# Fitting a nanobody to the response regulator RegA

The surface of RegA that this nanobody covers is made of a helix near the start of the chain and a loop that runs into a later helix. The first helix offers hydrophobic side chains at one end and arginines at the other, while the loop offers threonines and exposed backbone. RegA is the response regulator of a two-component system.

Target sequence: MKTCLLIDDDALYLSALKRSLERRGYRVETAMTSVEAIAAATAHAPDFALVDLKLAEDSGLDLVGPLREAHAATRIVLVTGYASVATAVEAIKRGADHYLAKPTTVDAILRAIGEKEGAEPEPEDTMTPLSRLEWEHIQQAMIDSQGNISAAARLLGMHRRSLQRKLAKKPGRERRSPDELD

Starting nanobody: QVQLVESGGGLVQAGGSLRLSCAASGRISSNYDVGWFRQAPGKEREIVGAISAASRITYYADSVRGRVTISRDYAQNTVYLQMNSLKPEDTAVYYCAADEAVEGLLMSDEDFFDYWGQGTQVTVSS

Computed backbone of the complex, before any changes:
Amino acid sequence: MKTCLLIDDDALYLSALKRSLERRGYRVETAMTSVEAIAAATAHAPDFALVDLKLAEDSGLDLVGPLREAHAATRIVLVTGYASVATAVEAIKRGADHYLAKPTTVDAILRAIGEKEGAEPEPEDTMTPLSRLEWEHIQQAMIDSQGNISAAARLLGMHRRSLQRKLAKKPGRERRSPDELD
Amino acid sequence: QVQLVESGGGLVQAGGSLRLSCAASGRISSNYDVGWFRQAPGKEREIVGAISAASRITYYADSVRGRVTISRDYAQNTVYLQMNSLKPEDTAVYYCAADEAVEGLLMSDEDFFDYWGQGTQVTVSS
Repeated sequence: MKTCLLIDDDALYLSALKRSLERRGYRVETAMTSVEAIAAATAHAPDFALVDLKLAEDSGLDLVGPLREAHAATRIVLVTGYASVATAVEAIKRGADHYLAKPTTVDAILRAIGEKEGAEPEPEDTMTPLSRLEWEHIQQAMIDSQGNISAAARLLGMHRRSLQRKLAKKPGRERRSPDELD
Repeated sequence: QVQLVESGGGLVQAGGSLRLSCAASGRISSNYDVGWFRQAPGKEREIVGAISAASRITYYADSVRGRVTISRDYAQNTVYLQMNSLKPEDTAVYYCAADEAVEGLLMSDEDFFDYWGQGTQVTVSS
């Protein structure tokens, strides 16, 4: 039986995901803080860790190193609603094995931890989930900053010039029309 | 209090297309995830796909990926399942189901869906 450690400060998210993974035969431990997460990793040596980037008083990004040191074989996946290209790159550099944007599905999580077949990496030169999430975050940051590019770049954690370049482009083509929004 | 009504089922030739509708009433709102499930004779009910309430993501089972599209009309409180390139193995009773959304996660397990329609029969002939 494989063990998953779920690290997130959203109790409803944890409860739903835990129940779904247990139904699939996983033993699931949860943690809502970095202290709890490190203790659980040390105690259980999980096969997989799903780490939210934003914890109430902590950063999940800072957990990647300690989790890797606690058990080198743990597959570490960051899952977050506050994704950016910069944070994804930093997560991988710190030793994360994969990075997922919220909202996500259990199927996508299982593919990210290597437990489900059939998932080739998305083609590099077409639409990717990260490219789409990046575009949506950029649009929301521009709205939140009332069109101020410098303020939006600060919200996104990227250089102003990089944001300007990205605003000149749209994300890769999806199967739906650009104006189909839910 | 909450009702889901499927429509659009019927007999179709292999290779054809069909659009199913799931009309919701009562307390179902834009905060609910909607899933499509199917049950072929003698088999367990399985997910076809789902569409999230508060986000623009969808999920499709591998058996139908590329052949189906789920869309949502919030004004009419209706979710659609467009099925193309139909095969005889797609013959089943199709159900729509709804569940209160969990932020950040689109559920695909039928146990999580509290509200179910009565089902509509789809028969694909060879």

Residues are numbered sequentially along each chain, without an antibody numbering scheme. All structures and binding changes here are computed from predicted interfaces, and none is measured. Each design is built on the baseline, the best design up to that point, and is compared with it.

## CDR3 and the flanking CDR2

What happens with L105Y and L106H in CDR3? Binder Leu105 lies among target Tyr13, Ala16, Leu17, Thr104 and Thr105, while binder Leu106 rests on target Thr105 and forms a backbone hydrogen bond with target Thr104. The design ranks far worse. No reliable pose emerges, perhaps because the rings fit poorly where leucines sat, though either change could be responsible.

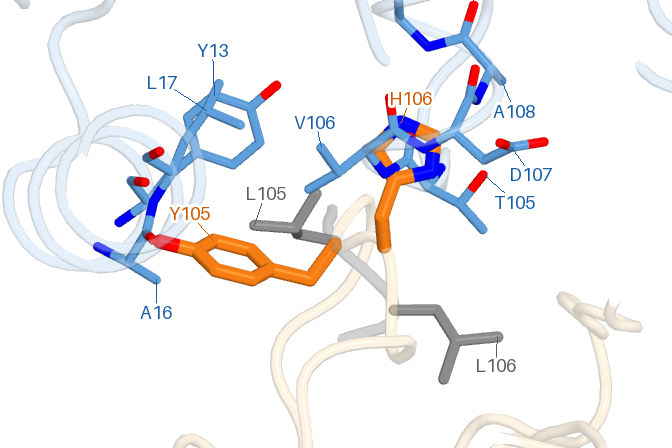
L105Y and L106H are laid onto the earlier pose near target Tyr13, Leu17 and Thr105, with old side chains gray, new ones orange and target residues blue. The close-ups each come from a single predicted structure, whose polar contacts are dashed; the description keeps to bonds found in a majority of the models.

How do Y59N and F112L fare? Binder Tyr59, in CDR2, leans on target Thr105 and Asp107, and binder Phe112, in CDR3, covers target Ala16, Arg19 and Ser20. This pair ranks far worse, and its placement is uncertain. Removing both aromatic rings probably takes away useful contact surface.

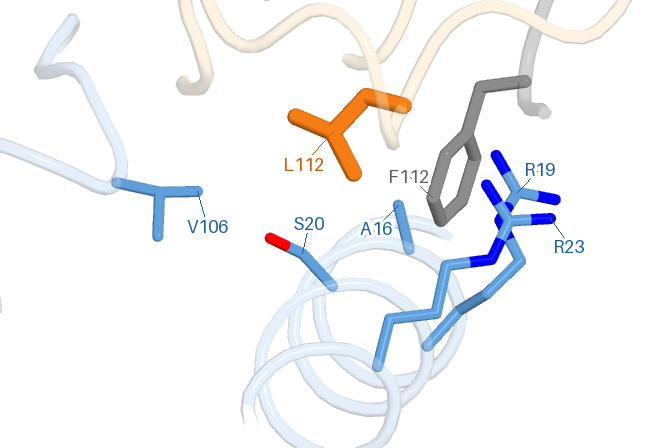
F112L is shown with target Ala16, Arg19, Ser20 and Arg23.

What comes of G104K with M107Y? Binder Gly104 pairs its backbone with that of target Thr104, and binder Met107 grazes target Ala16 and Ser20. The result ranks far worse, with no dependable pose. Both replacements add bulk and may crowd CDR3 against the target, but their effects cannot be separated.

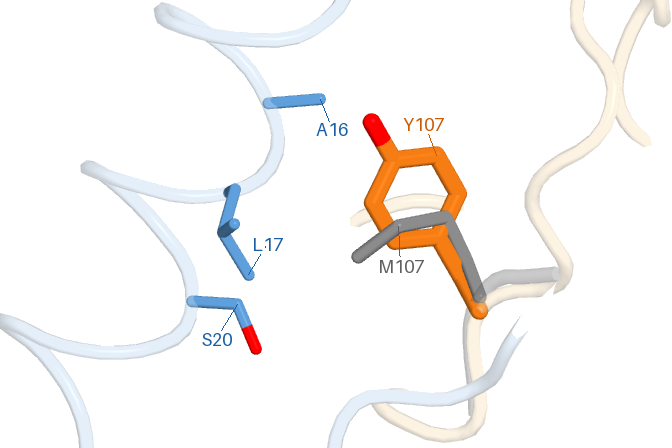
M107Y is laid onto the earlier pose beside target Ala16, Leu17 and Ser20.

What does S108T do? Binder Ser108 only brushes target Arg24. The design ranks better and becomes the baseline. The threonine touches that arginine just as lightly, while the pose shifts and binder Glu103 comes near the like-charged target Asp10. These contacts do not explain the gain, although a branched side chain might steady the loop.

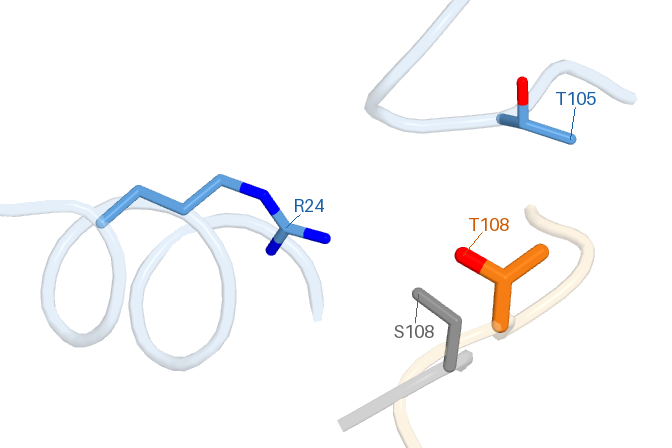
S108T is shown with target Arg24 and Thr105.

## The rim of the interface

How does the baseline respond to A54R and L106D? Binder Ala54, in CDR2, has no lasting target contact, whereas binder Leu106 meets target Thr104 and Thr105. The design ranks far worse. In a different pose, binder Arg54 forms a salt bridge with target Asp179, near the chain's end, and binder Asp106 keeps the leucine's contacts. The aspartate may be costly to shield from water, or the arginine may favor a poorer arrangement.

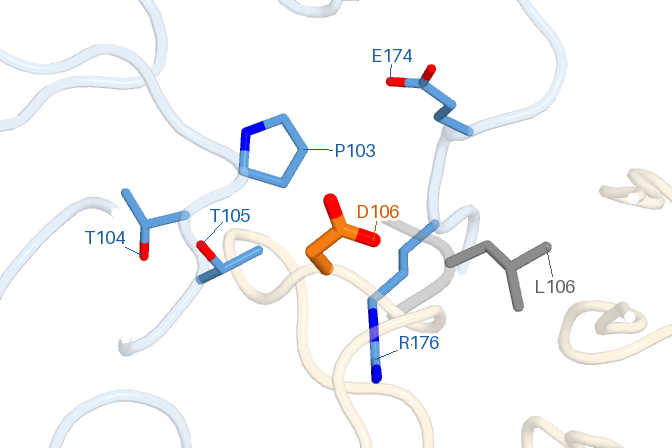
L106D is shown near target Pro103, Thr104 and Thr105, with the old binder laid onto the new pose.

What follows from I28T in CDR1 and R56S in CDR2? Neither binder Ile28 nor binder Arg56 touches the target consistently. Together the changes rank better, and both join the baseline. The pose shifts and binder Ser56 settles against target Glu136, while binder Thr28 stays clear. A small side chain may suit this rim, but neither change is tested alone.

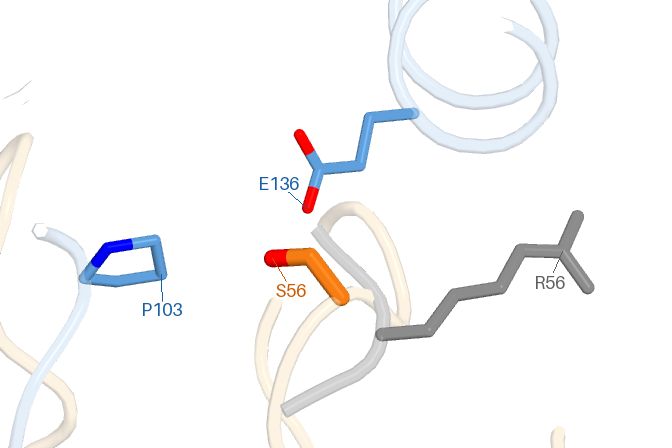
R56S is shown with target Pro103 and Glu136, with the old binder laid onto the new pose.

## Around the target's threonine loop

What is the effect of G104D alone? Binder Gly104 contributes its backbone hydrogen bond to target Thr104. The design ranks worse. The bond survives in a shifted pose, and the aspartate adds contacts with target Tyr13 and Lys102. Extra contact evidently is not enough, possibly because the loop needs glycine's small size or backbone freedom.

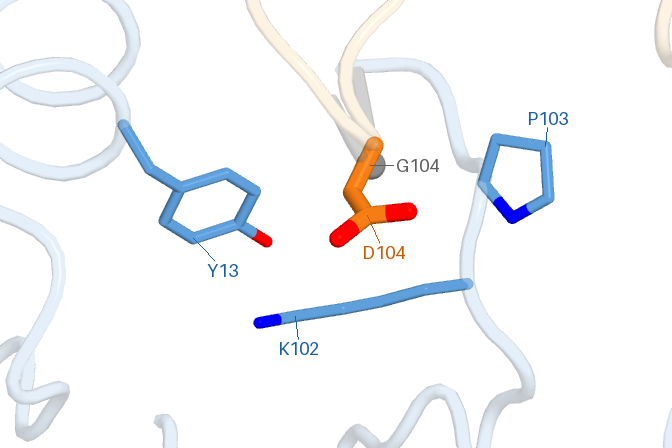
G104D is shown with target Tyr13, Lys102 and Pro103.

Where do L105F and D109E lead? Binder Leu105 sits between the target's helix and loop. Binder Asp109 hydrogen-bonds to target Ser20, touches target Arg23 and forms a salt bridge with target Arg24. Although both changes preserve chemical character, the design ranks far worse and has no trustworthy pose. The larger ring or the longer acid may upset a close fit.

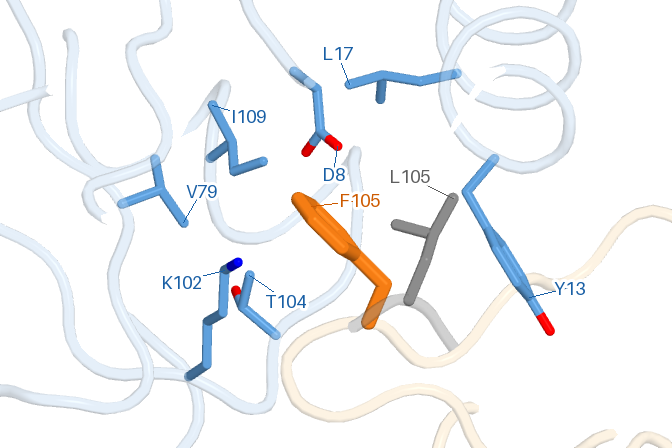
L105F is shown among target Tyr13, Leu17, Lys102 and Thr104.

What happens when I57V accompanies Y59G? Binder Ile57 rests on target Pro103 and Thr104, and binder Tyr59 lies against target Thr105 and Asp107, in this baseline also hydrogen-bonding to the latter. The pair ranks worse. The valine keeps only target Pro103, and the glycine holds no contact. As the pose shifts, binder Val102 gains target Leu12, but binder Leu105 loses target Thr104 and binder Phe112 loses target Ser20. Trimming CDR2 seems to unsettle CDR3 too.

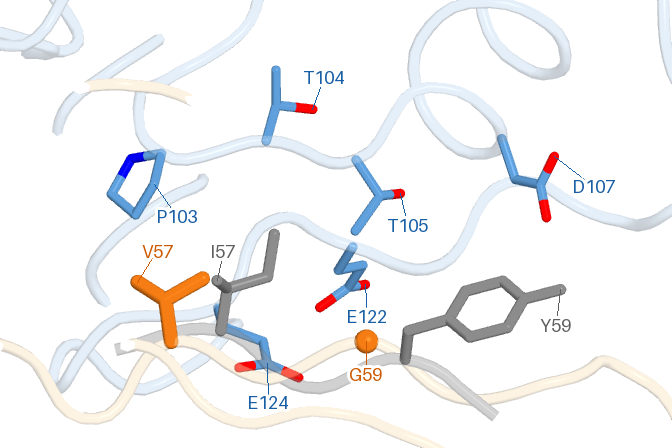
I57V and Y59G are shown with target Pro103, Thr104, Thr105 and Asp107.

How do G104F and L105P fare together? Binder Gly104 pairs with the backbone of target Thr104, and binder Leu105 spans the space from the target's helix to its threonines. They rank far worse, leaving the pose unresolved. Proline restricts the backbone and lacks an amide hydrogen, while phenylalanine needs room, so either could disturb the pairing.

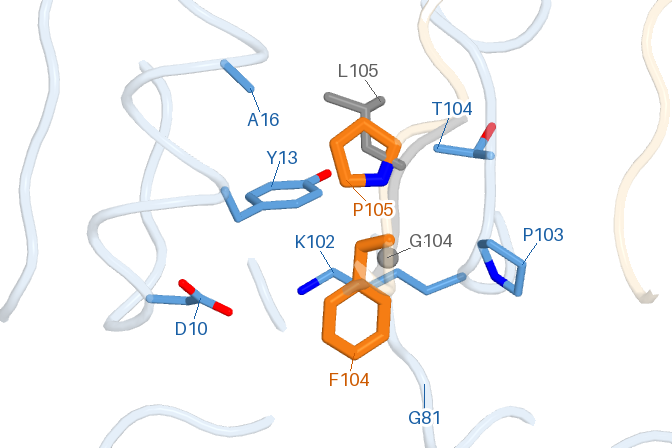
G104F and L105P are laid onto the earlier pose near target Tyr13, Ala16, Lys102 and Thr104.

## The helix face and the Asp107 edge

What does V102I do in CDR3? Binder Val102 contacts target Tyr13 and Ala16. The design ranks about the same, so the baseline stands. The isoleucine keeps target Tyr13 but no longer lies against target Ala16, suggesting that this spot accepts an extra carbon without rewarding it here.

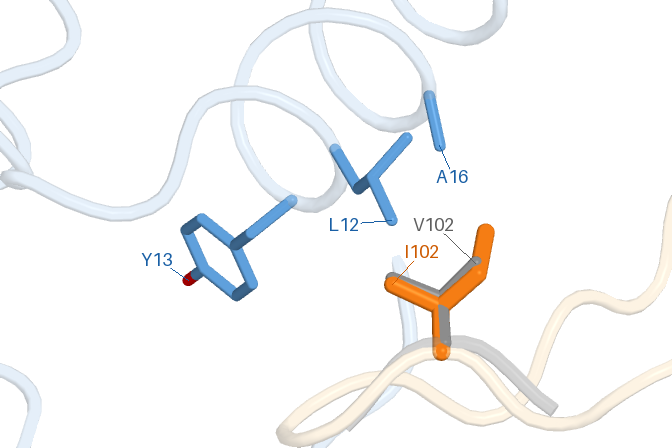
V102I is shown with target Leu12, Tyr13 and Ala16.

What comes of Y59S with F112L? Binder Tyr59 meets target Thr105 and Asp107, and binder Phe112 now covers target Arg19 and Ser20. This design ranks worse. The serine just reaches target Thr105, and the leucine retains only target Arg19. In the shifted pose, binder Leu105 loses target Thr104, which seems to outweigh binder Val102 reaching target Leu12 and binder Arg65 moving away from the like-charged target Arg111. Smaller side chains apparently cover too little, though the cost cannot be divided between them.

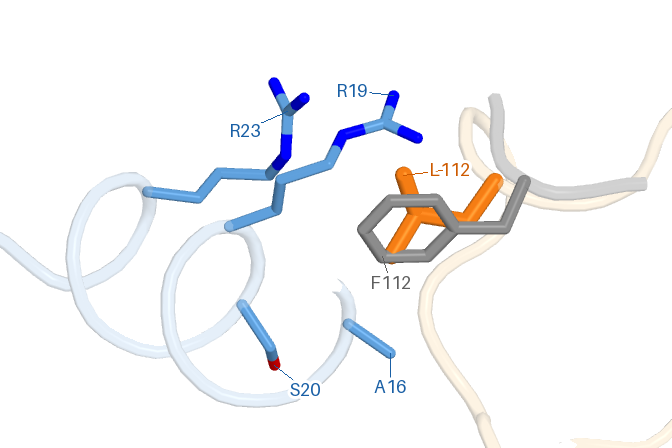
F112L is shown with target Ala16, Arg19, Ser20 and Arg23.

How does Y59Q fare by itself? Binder Tyr59 supplies both surface contact with target Thr105 and Asp107 and a hydrogen bond to the aspartate. The change ranks worse. The glutamine touches and hydrogen-bonds to both residues, but the pose shifts and framework Asp62 of the binder loses its salt bridge with target Arg111. With the other replacements at this position, this suggests that tyrosine's broad, rigid ring matters beyond hydrogen bonding.

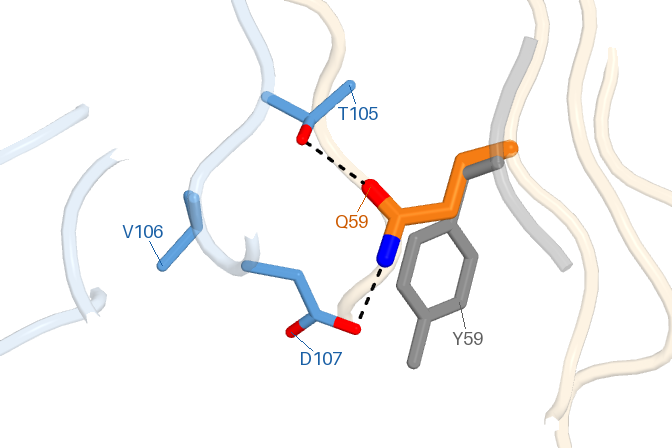
Y59Q is shown with target Thr105, Val106 and Asp107.

## CDR3 between helix and loop

What follows from L106Y and T108L? Binder Leu106 holds target Thr104 by its backbone and rests on target Thr105, while binder Thr108 skims target Arg24 and Thr105. The design ranks far worse. It adopts another pose, in which binder Tyr106 meets target Lys102, binder Leu108 meets target Pro103, and both form backbone bonds with target Thr104. The added bulk may force CDR3 into a less favorable alignment.

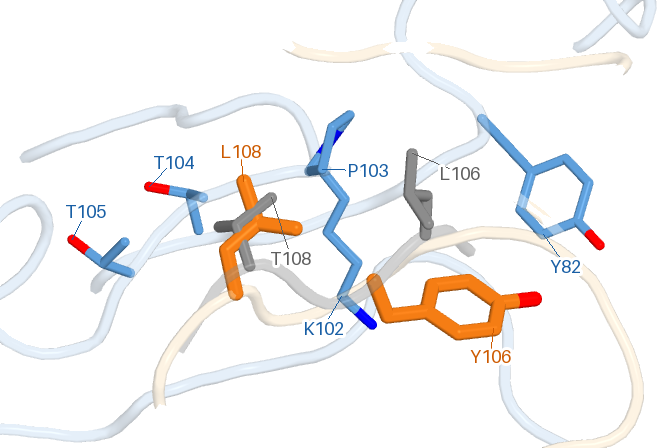
L106Y and T108L are shown near target Lys102, Pro103, Thr104 and Thr105, with the old binder laid onto the new pose.

What is the effect of L105N alone? Binder Leu105 nestles against target Tyr13, Ala16, Leu17 and the two loop threonines. The design ranks far worse, and no convincing pose is found. Asparagine is close to leucine in size but polar, so this largely hydrophobic pocket probably gives its amide too few partners. This design shows that changing position 105 is enough to undo the predicted interface.

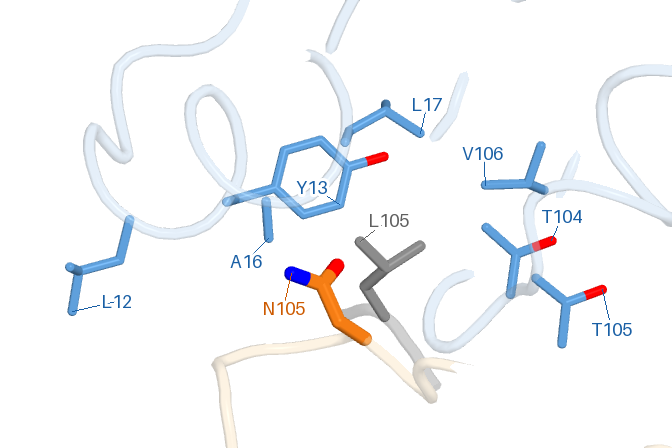
L105N is laid onto the earlier pose among target Tyr13, Ala16, Leu17 and Thr104.

How does the baseline respond to I57R with M107I? Binder Ile57 lies on target Pro103 and Thr104, and binder Met107 lightly touches target Ala16 and Ser20. The ranking is essentially unchanged, and neither change is kept. The arginine retains target Pro103, the isoleucine grazes target Ala16, and a shift in pose gives binder Asp111 a hydrogen bond to target Arg19 involving backbone. Both changes may be neutral, or they may offset each other.

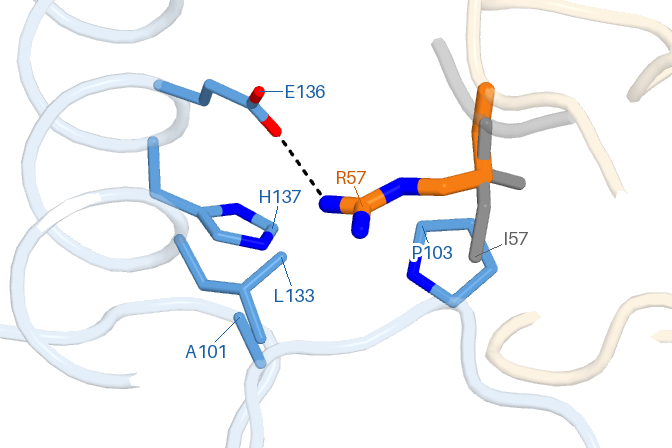
I57R is shown near target Pro103, Glu136 and His137, with the old binder laid onto the new pose.

What happens when V102I is paired with M107I? Binder Val102 contacts target Tyr13 and Ala16, and binder Met107 skims target Ala16 and Ser20. The combination ranks better and becomes the baseline. Binder Ile107 now sits firmly against target Ala16, while binder Ile102 brushes target Leu12, Tyr13 and Ala16. Since V102I alone makes little difference, the closer fit at position 107 is a plausible cause, but M107I is never tested alone and the gain may need both.

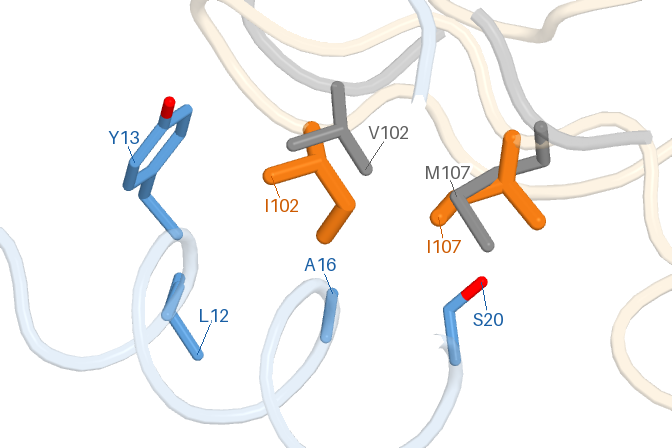
V102I and M107I are shown with target Leu12, Tyr13, Ala16 and Ser20.

Where do Y59L and L106N lead? Binder Tyr59 leans on target Thr105 and Asp107, and binder Leu106 pairs with target Thr104 while resting on target Thr105. The design ranks far worse and cannot be placed with confidence. Losing the ring on one side of target Thr105 and a hydrophobic side chain on the other likely weakens the predicted hold on this loop.

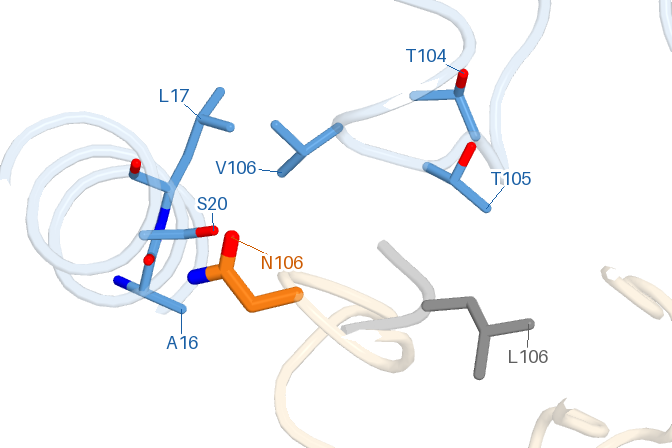
L106N is laid onto the earlier pose near target Ala16, Ser20, Thr104 and Thr105.

## What this surface asks of a binder

The best design overall carries I28T, R56S, V102I, M107I and S108T. It ranks far better than the start, and its interface is predicted with confidence.

Final nanobody: QVQLVESGGGLVQAGGSLRLSCAASGRTSSNYDVGWFRQAPGKEREIVGAISAASSITYYADSVRGRVTISRDYAQNTVYLQMNSLKPEDTAVYYCAADEAIEGLLITDEDFFDYWGQGTQVTVSS

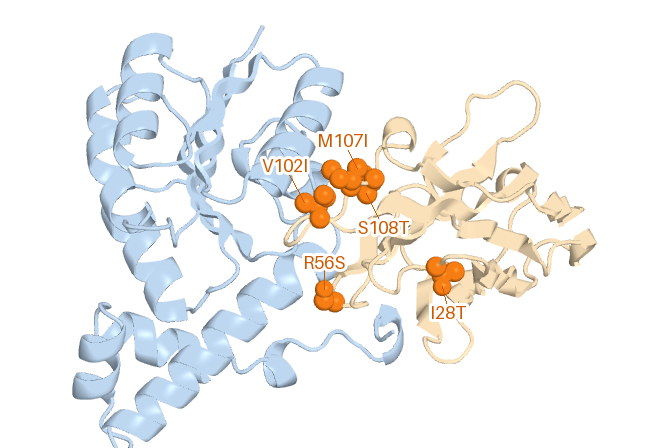
The whole final complex is shown with the target pale blue, the binder pale orange and the side chains that differ from the start as orange spheres.

The predictions favor a CDR3 that pairs its backbone with target Thr104 through binder Gly104 and Leu106, and seats binder Leu105 against target Tyr13, Ala16 and Leu17. Position 105 appears to need a hydrophobic side chain of leucine's size and shape. Leucine also looks best at 106, although it is only ever replaced alongside another change.

Around that core, the predictions favor binder Tyr59 over target Thr105 and Asp107, binder Ile57 on target Pro103, and binder Phe112 over target Ala16 and Arg19. Binder Asp109 and Asp111 supply negative charge opposite target Arg24 and Arg23, respectively. The predicted gains come from the margins: threonine at binder position 108, isoleucines at 102 and 107 together, and Thr28 with Ser56.

The changes to avoid are a side chain at binder position 104, polar, aromatic or proline replacements for the central leucines, and loss of the ring at 59. A new salt bridge or hydrogen bond does not by itself improve predicted binding when the nanobody has to move to make it.